Client: The target is a Pseudomonas tetratricopeptide repeat protein, possibly just one domain of it. The site mixes greasy helical surface with arginines and an acidic loop. How does a nanobody cover the first while satisfying the charges?

Target: SCAAGARAQLTFLRQAADLPDSAELKSRLAADAGDDEAAYQLAVQQLARQQYEAALDGLLKLFLRNRGYQDDLPRKTLVQVFDLLGNDHPLVTAYRRKLYQALY

Starting nanobody: EVQLQASGGGLVQPGGSLRLSCAASGIIFPDYFLSWYRQAPGKQREVVATIIGGGSTKYQDSVEGRFTISRDMAKNTVYLQMNSLKPEDTAVYFCNALYLRDLSVDYWGQGTQVTVSS

In silico complex, binder last:
């Protein structure tokens, strides 16, 4: 629903407010593509701006590279985004398929 | 119901070896992302090794070449062979099964203590 989506979006906005800005995070990733903290924090900044496809892509790659980052945070965040968008959303369908293909 | 039981921990000298076992019931291994995690005192839990439904494996950089994850379908058991152990490997080790069809569903075994000291 609109109200549930608005509350979830506010959660990402609050998380992003405590994090480095996207420019700093992109600079860190350019210097070290394996910087898991920067990868995750950039995804949160992207979610705060409703850039869902970019965020899902970064979260999937981080999950596959380091599933245990911050006690499985990439996976938990992927689930939160799927719940936010809903099972009928084209991005959810696409990224669930990518996950199955990557895990088999 | 799903149950995971980890065992095989103990005290070992640096350079020694241990094999951890995780007996599972209620799951079919190819449907799960199977992992060993570890947690040292005061530190956040971290993934050490993973084996996926197709059999591919992945390791944390600090253990690659020393640790080997494997599974035995007939015994429904996941193993972690730990060679060339270092004091830095001291931790409680946990097995985890993450359901491939629903990433909100995972199961944890009770931990088994591994202590590496001279």
């Amino acid at each position: 629903s609109c109200a549930a989506g608005a509350r979830a979006q506010l959660t990402f906005l609050r998380q992003a407010a405590d994090l480095p800005d996207s420019a700093e995070l992109k600079s860190r990733l350019a210097a070290d593509a394996g910087d898991d903290e920067a990868a995750y924090q950039l995804a949160v900044q992207q979610l705060a701006r409703q850039q869902y496809e970019a965020a899902l892509d970064g979260l999937l790659k981080l999950f596959l590279r380091n599933r245990g980052y911050q006690d499985d945070l990439p996976r938990k965040t992927l689930v939160q985004v799927f719940d936010l968008l809903g099972n009928d959303h084209p991005l959810v369908t696409a990224y669930r398929r990518k996950l199955y293909q990557a895990l088999y | 119901e799903v149950q995971l039981q980890a065992s095989g921990g103990g005290l070992v000298q640096p350079g020694g070896s241990l094999r951890l076992s995780c007996a599972a019931s209620g799951i079919i291994f190819p449907d799960y992302f199977l992992s060993w995690y570890r947690q040292a005192p005061g530190k956040q839990r971290e993934v050490v090794a993973t084996i996926i439904g197709g059999g591919s494996t992945k390791y944390q950089d600090s253990v690659e070449g020393r640790f080997t994850i494997s599974r035995d379908m007939a015994k429904n058991t996941v193993y972690l062979q730990m060679n060339s152990l270092k004091p830095e490997d001291t931790a409680v080790y946990f097995c985890n099964a993450l359901y491939l069809r629903d990433l909100s569903v995972d199961y944890w075994g009770q931990g088994t203590q591994v202590t590496v000291s001279s």

Consultant: It needs both nonpolar packing and well-placed polar partners. All structures and binding changes here are computed by a model that rates predicted interfaces; none is measured. Numbering runs sequentially along each chain, without an antibody scheme. Mutations are always in the binder, and each variant is built on and compared with the reference, the best design so far.

Client: What about L98P+D106G? In CDR3, L98 packs against target F63, R67 and R75, while D106 forms a salt bridge with target R75 but lies near the like-charged D72.

Consultant: That is a far poorer predicted binder, with no reliable pose. Proline and glycine both alter backbone behavior, so the loop may lose its shape as well as its contacts.

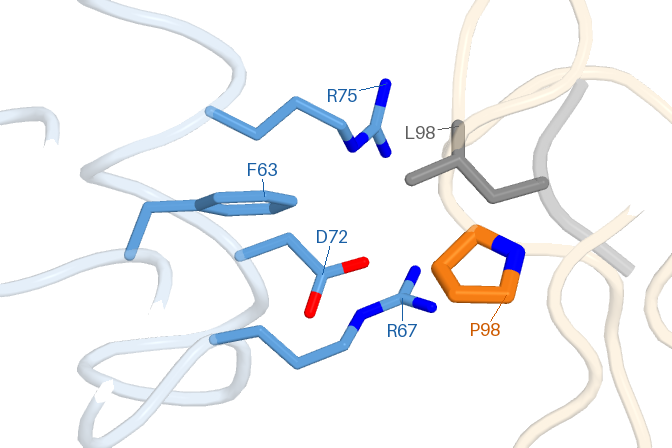
L98P laid onto the earlier design's pose near target F63, R67 and R75, with the old side chain gray, the new one orange and target residues blue. The close-ups each come from a single predicted structure, whose polar contacts are dashed; the discussion ignores those that don't recur across predictions.

Client: And S35K+K58R? S35 in CDR1 hydrogen-bonds to target R67, and K58 in CDR2 rests against target R65.

Consultant: The modelled interaction gets much weaker, and the binder cannot be placed confidently. Lysine at 35 would put bulk and positive charge beside an arginine, a plausible but unisolated cause.

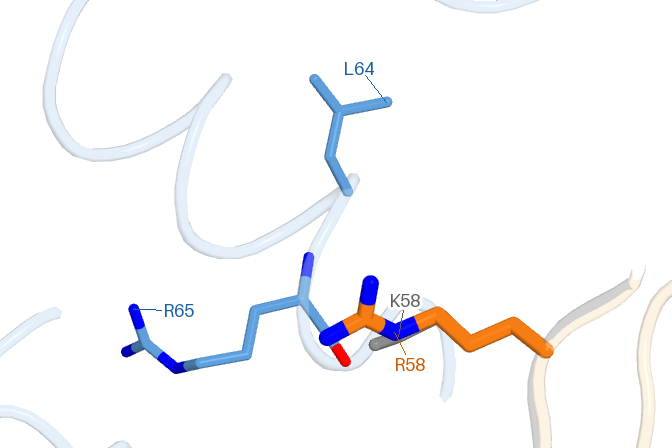
K58R laid onto the earlier design's pose beside target L64 and R65.

Client: What does L103Y+D106P do? Binder L103 in CDR3 touches target R75 and L99 and makes a backbone hydrogen bond to R75; D106 has its salt bridge.

Consultant: The score is about level, so the start remains the reference. Tyrosine keeps the backbone bond and reaches target V79, F82, R96 and L99, while proline lies against R75. Wider packing may offset the lost salt bridge.

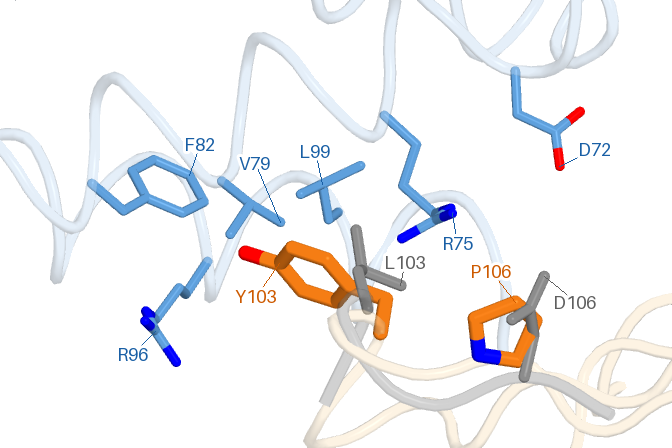
L103Y+D106P with target R75, V79, F82, R96 and L99.

Client: How does L98Y+L100V fare? L98 sits against target F63, R67 and R75, and L100, also in CDR3, against target L103 and Y104.

Consultant: It is far inferior by the score and yields no trustworthy pose. Tyrosine may crowd position 98, or valine may reach too little at 100.

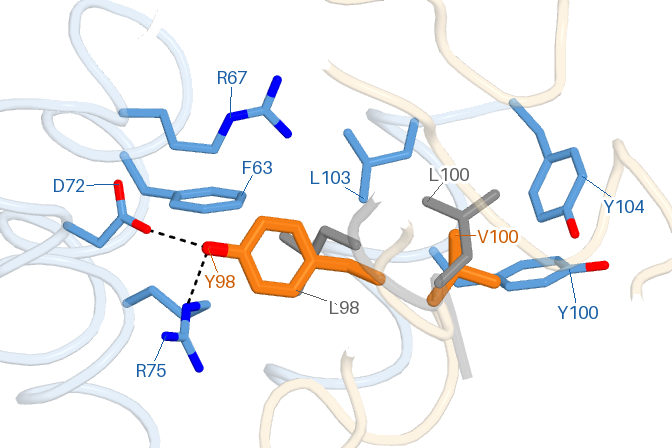
L98Y+L100V with target F63, R67, R75, L103 and Y104.

Client: Take P30Y+L100I. P30 in CDR1 only grazes target Y104, and L100 meets target L103 and Y104.

Consultant: Predicted binding is essentially unchanged, and neither mutation is kept. Y30 packs against target Y104 and bonds to it through the backbone, and I100 touches target L99, Y100 and L103. Binder F33 loses target R67, however, which may cancel those gains.

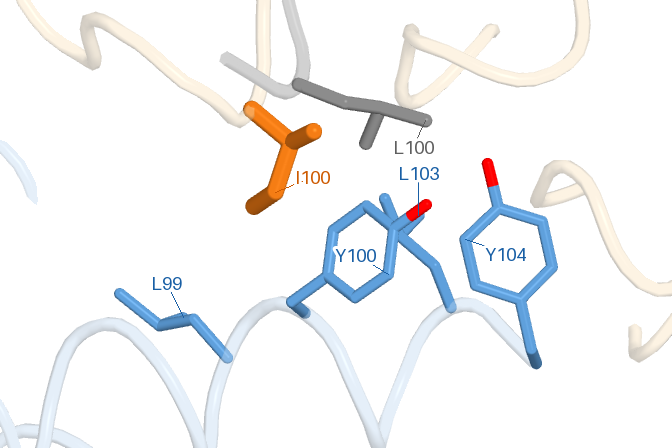
L100I with target L99, Y100, L103 and Y104.

Client: And F29L+L100I? F29 in CDR1 has no lasting target contact, and L100 has the same two partners.

Consultant: The modelled interaction gets stronger, making this the reference. I100 adds target Y100 to L103 and Y104, while L29 still makes no steady contact. Broader packing may help, but L100I also appears in the level variant, so it cannot take sole credit.

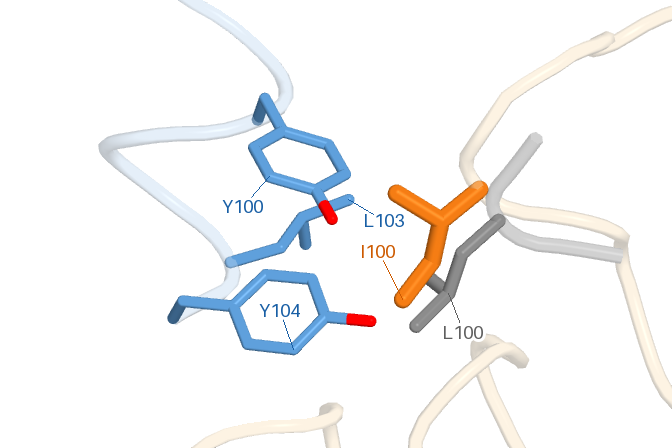
L100I with target Y100, L103 and Y104.

Client: What of L98I+I100L? L98 touches target F63, R67 and R75; I100 touches target Y100, L103 and Y104.

Consultant: It roughly ties, so the reference stands. L100 keeps all three partners, but I98 retains only R75, and binder N96 loses its hydrogen bond to target R67. The contacts don't explain why this costs so little.

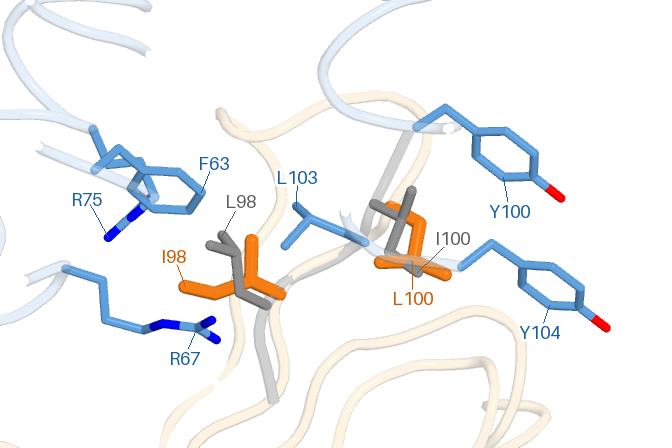
L98I+I100L with target F63, R67, R75, Y100, L103 and Y104.

Client: Consider L98E+D106W, replacing the leucine against target F63, R67 and R75 and the aspartate paired with R75.

Consultant: A much poorer predicted binder results, without a dependable pose. Despite the nearby arginines, glutamate probably replaces nonpolar packing badly, though the bulky tryptophan could also be responsible.

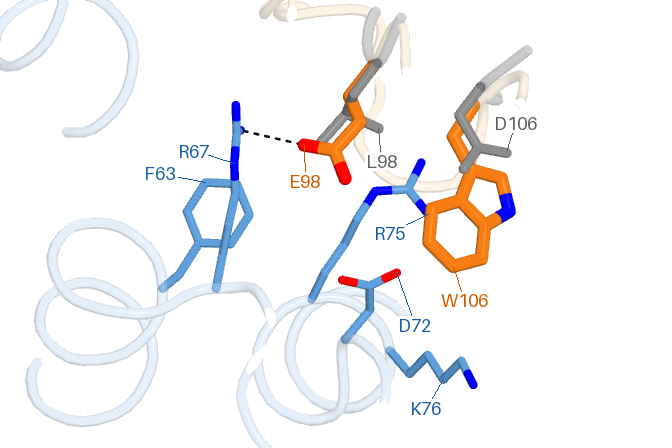
L98E+D106W with target F63, R67, D72 and R75.

Client: What happens with I28T+F33L in CDR1? I28 has no steady partner, while F33 packs against target F63, R67 and L103.

Consultant: This is far superior by the score and becomes the reference. L33 keeps those partners, T28 stays out of steady contact, and binder G54 gains a backbone-to-backbone hydrogen bond with target Y104. The smaller leucine may let the binder settle closer, although the mutations are not tested separately.

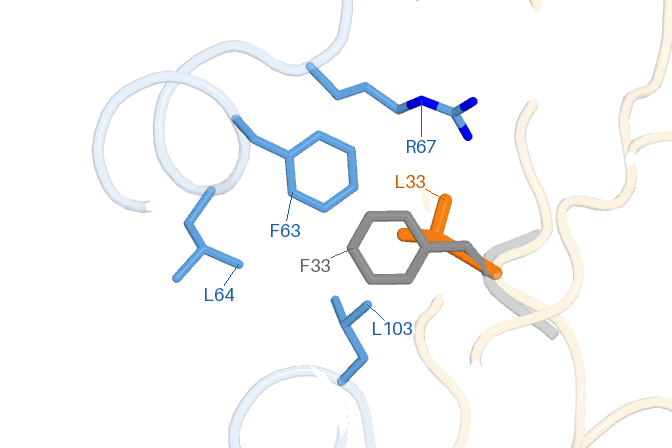
F33L with target F63, L64, R67 and L103.

Client: And I52T+D106T? I52 in CDR2 leans on target L103, and D106 lies between the attraction of target R75 and the repulsion of D72.

Consultant: It is a better predicted binder, and both mutations carry forward. T52 keeps the packing and adds a hydrogen bond to the backbone of target Y104, though binder D31 and G54 lose their bonds to that residue. T106 only brushes R75. The new bond or relief from repulsion could explain the gain.

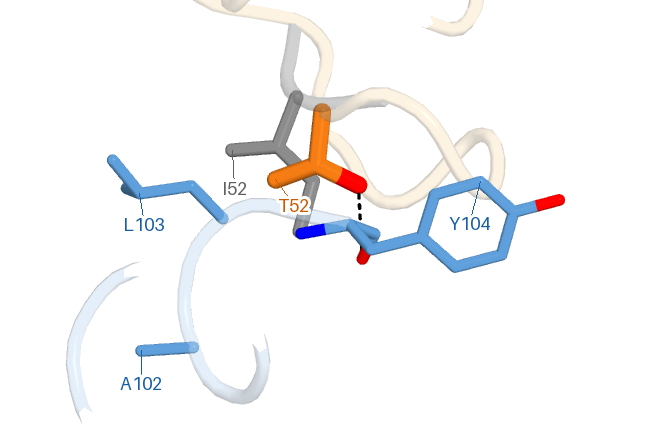
I52T with target A102, L103 and Y104.

Client: How about L33V+L103D? In this reference L33 rests on target R67, and binder L103 on target R75 and L99.

Consultant: The modelled interaction weakens sharply. V33 touches target L103 instead of R67, and binder L98 loses target F63. D103 keeps the leucine's contacts, including the backbone bond, but a charge probably suits that largely nonpolar patch poorly.

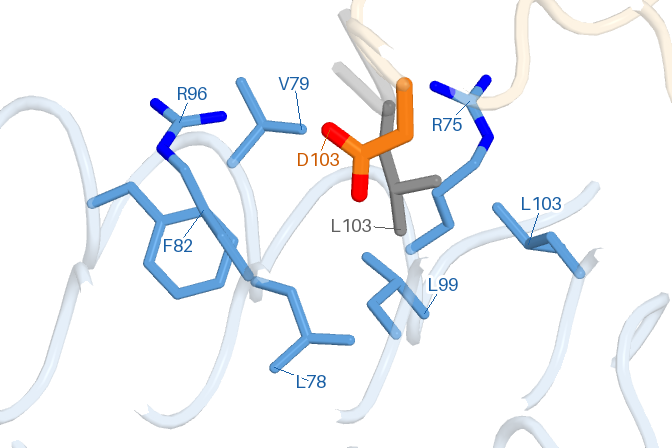
L103D with target R75, L78, V79, F82 and L99.

Client: What about S35W+T52F? S35 hydrogen-bonds to target R67; T52 touches target L103 and bonds to the Y104 backbone.

Consultant: That is inferior by the score. W35 packs against target R67 and F52 against target L103, but both hydrogen bonds disappear. Aromatic bulk seems an inadequate substitute for these small hydroxyl groups.

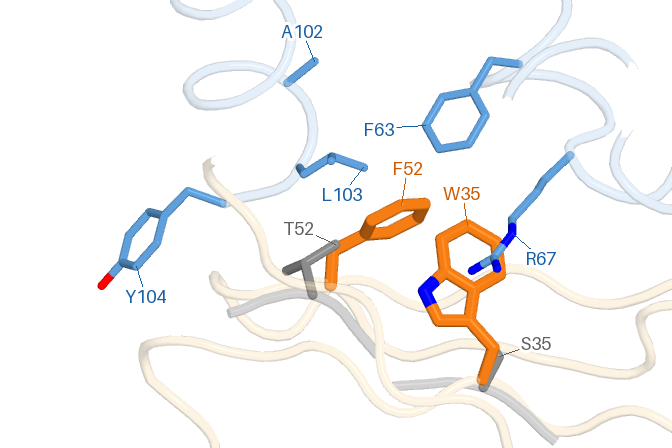
S35W+T52F with target F63, R67, L103 and Y104.

Client: And G54W+K58F in CDR2? G54 hardly reaches target Y104, while K58 now hydrogen-bonds to the backbone of target L64 and R65.

Consultant: The modelled interaction gets weaker. W54 gains packing and a backbone bond with target Y104, but F58 has no steady contact. Losing the lysine's bonds may outweigh that gain.

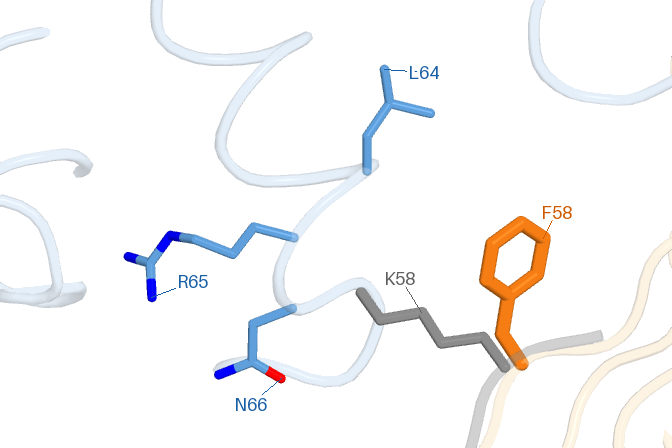
K58F beside target L64, R65 and N66.

Client: What does I100M+R101N give? I100 now packs against target Y100 and L103, and its CDR3 neighbor R101 against target Y100.

Consultant: A poorer predicted binder. Both positions keep their partners, and M100 even adds target Y104, so the contacts leave the decline unexplained.

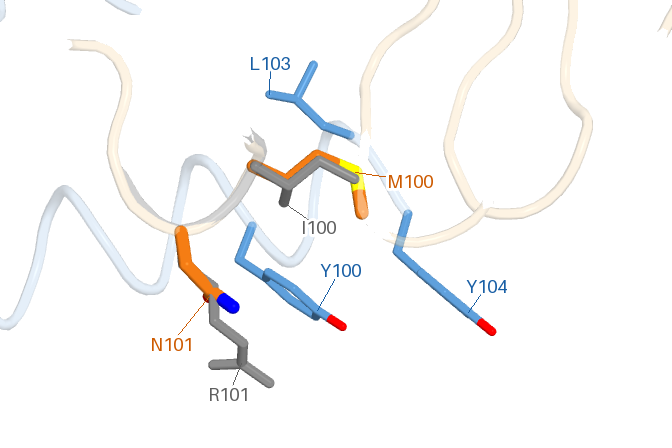
I100M+R101N with target Y100, L103 and Y104.

Client: Take S35F+L103N, changing the serine bonded to target R67 and the leucine against target R75 and L99.

Consultant: It is far inferior by the score, and no convincing pose emerges. Phenylalanine cannot make the serine's bond, and asparagine brings polarity to a greasy patch. Either could be the cause.

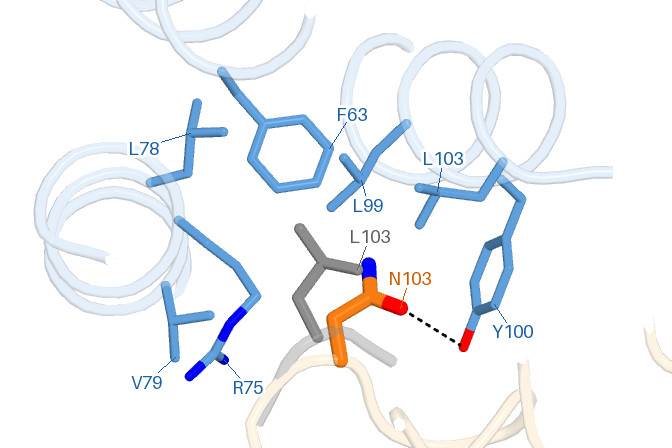
L103N with target R75, L78, V79 and L99.

Client: How does G53D+S104Y do? G53 in CDR2 bonds backbone to backbone with target L103, and S104 in CDR3 touches target V79.

Consultant: The modelled interaction is much weaker, and the pose shifts. D53 bonds to target Y100, while the new tyrosine meets target K76 and V79 and makes a backbone bond to R75. Binder S35 and Y37 lose their bonds to target R67, suggesting that the larger side chains displace the binder.

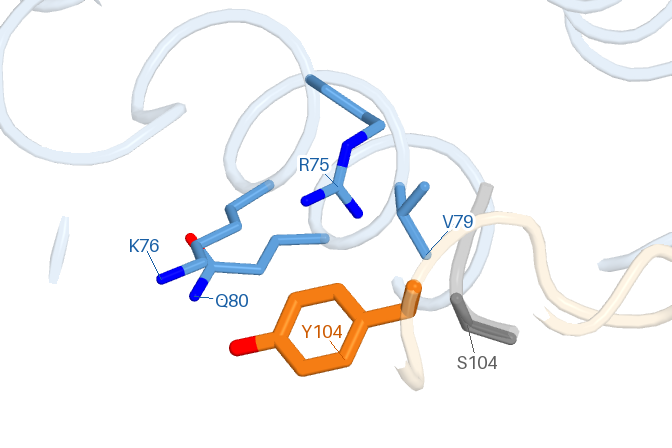
S104Y with target R75, K76, V79 and Q80.

Client: And L98H+S104G? L98 spans target F63, R67 and R75, and S104 sits against target V79.

Consultant: By the score it is inferior. H98 keeps only R75, G104 just skims target R75 and V79, and binder S35 and Y37 again lose their bonds to target R67. The more polar histidine may fit less well, though the glycine could contribute.

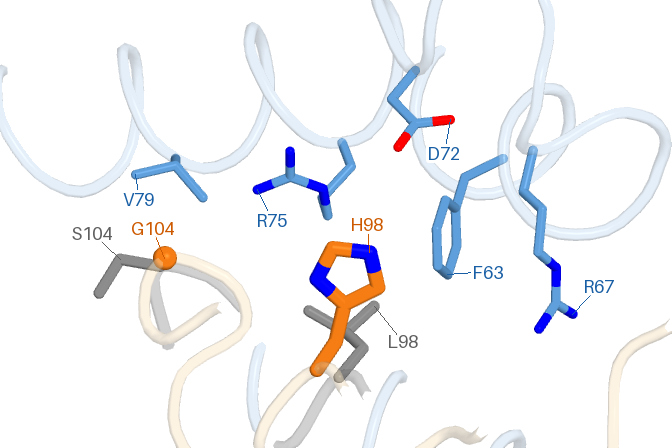
L98H+S104G with target F63, R67, R75 and V79.

Client: Which design comes out best?

Consultant: The one carrying I28T+F29L+F33L+I52T+L100I+D106T. It is a far better predicted binder than the start, with a confidently modelled interface.

Final nanobody: EVQLQASGGGLVQPGGSLRLSCAASGITLPDYLLSWYRQAPGKQREVVATITGGGSTKYQDSVEGRFTISRDMAKNTVYLQMNSLKPEDTAVYFCNALYIRDLSVTYWGQGTQVTVSS

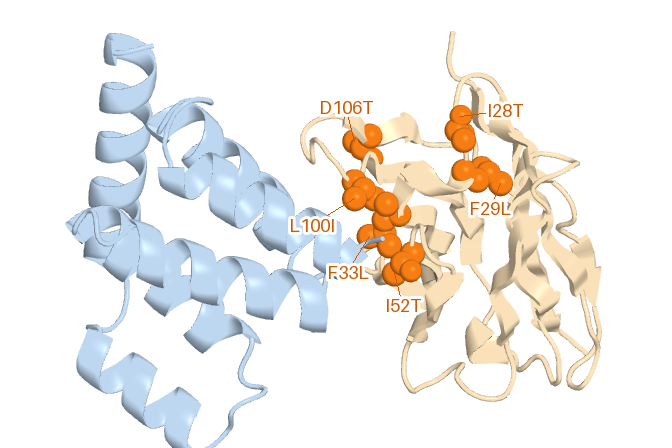
The whole final complex, with the target pale blue, the binder pale orange and side chains that differ from the start as orange spheres.

Client: So what does this target want?

Consultant: The predictions favor surrounding target R67 with hydrogen bonds from binder S35, Y37 and N96 and packing from leucines at 33 and 98. The framework serves the target's acidic loop, with binder R45 pairing with D71, Y37 bonding to D72 and Q44 to Q70.

On the target's helices, they favor nonpolar binder residues: leucine or isoleucine at 98 and 100, and leucine or perhaps tyrosine at 103, with a small serine at 104. Binder T52, G53 and K58 bond to the target's backbone, and neutral threonine serves at 106 without a salt bridge.

They disfavor bulk at binder 35, polar or charged groups at 98, aspartate or asparagine at 103, and trading hydrogen bonds for aromatic rings at 52 and 58. Since every variant changes two residues, these preferences remain inferences, and extra contacts alone do not ensure a better predicted binder.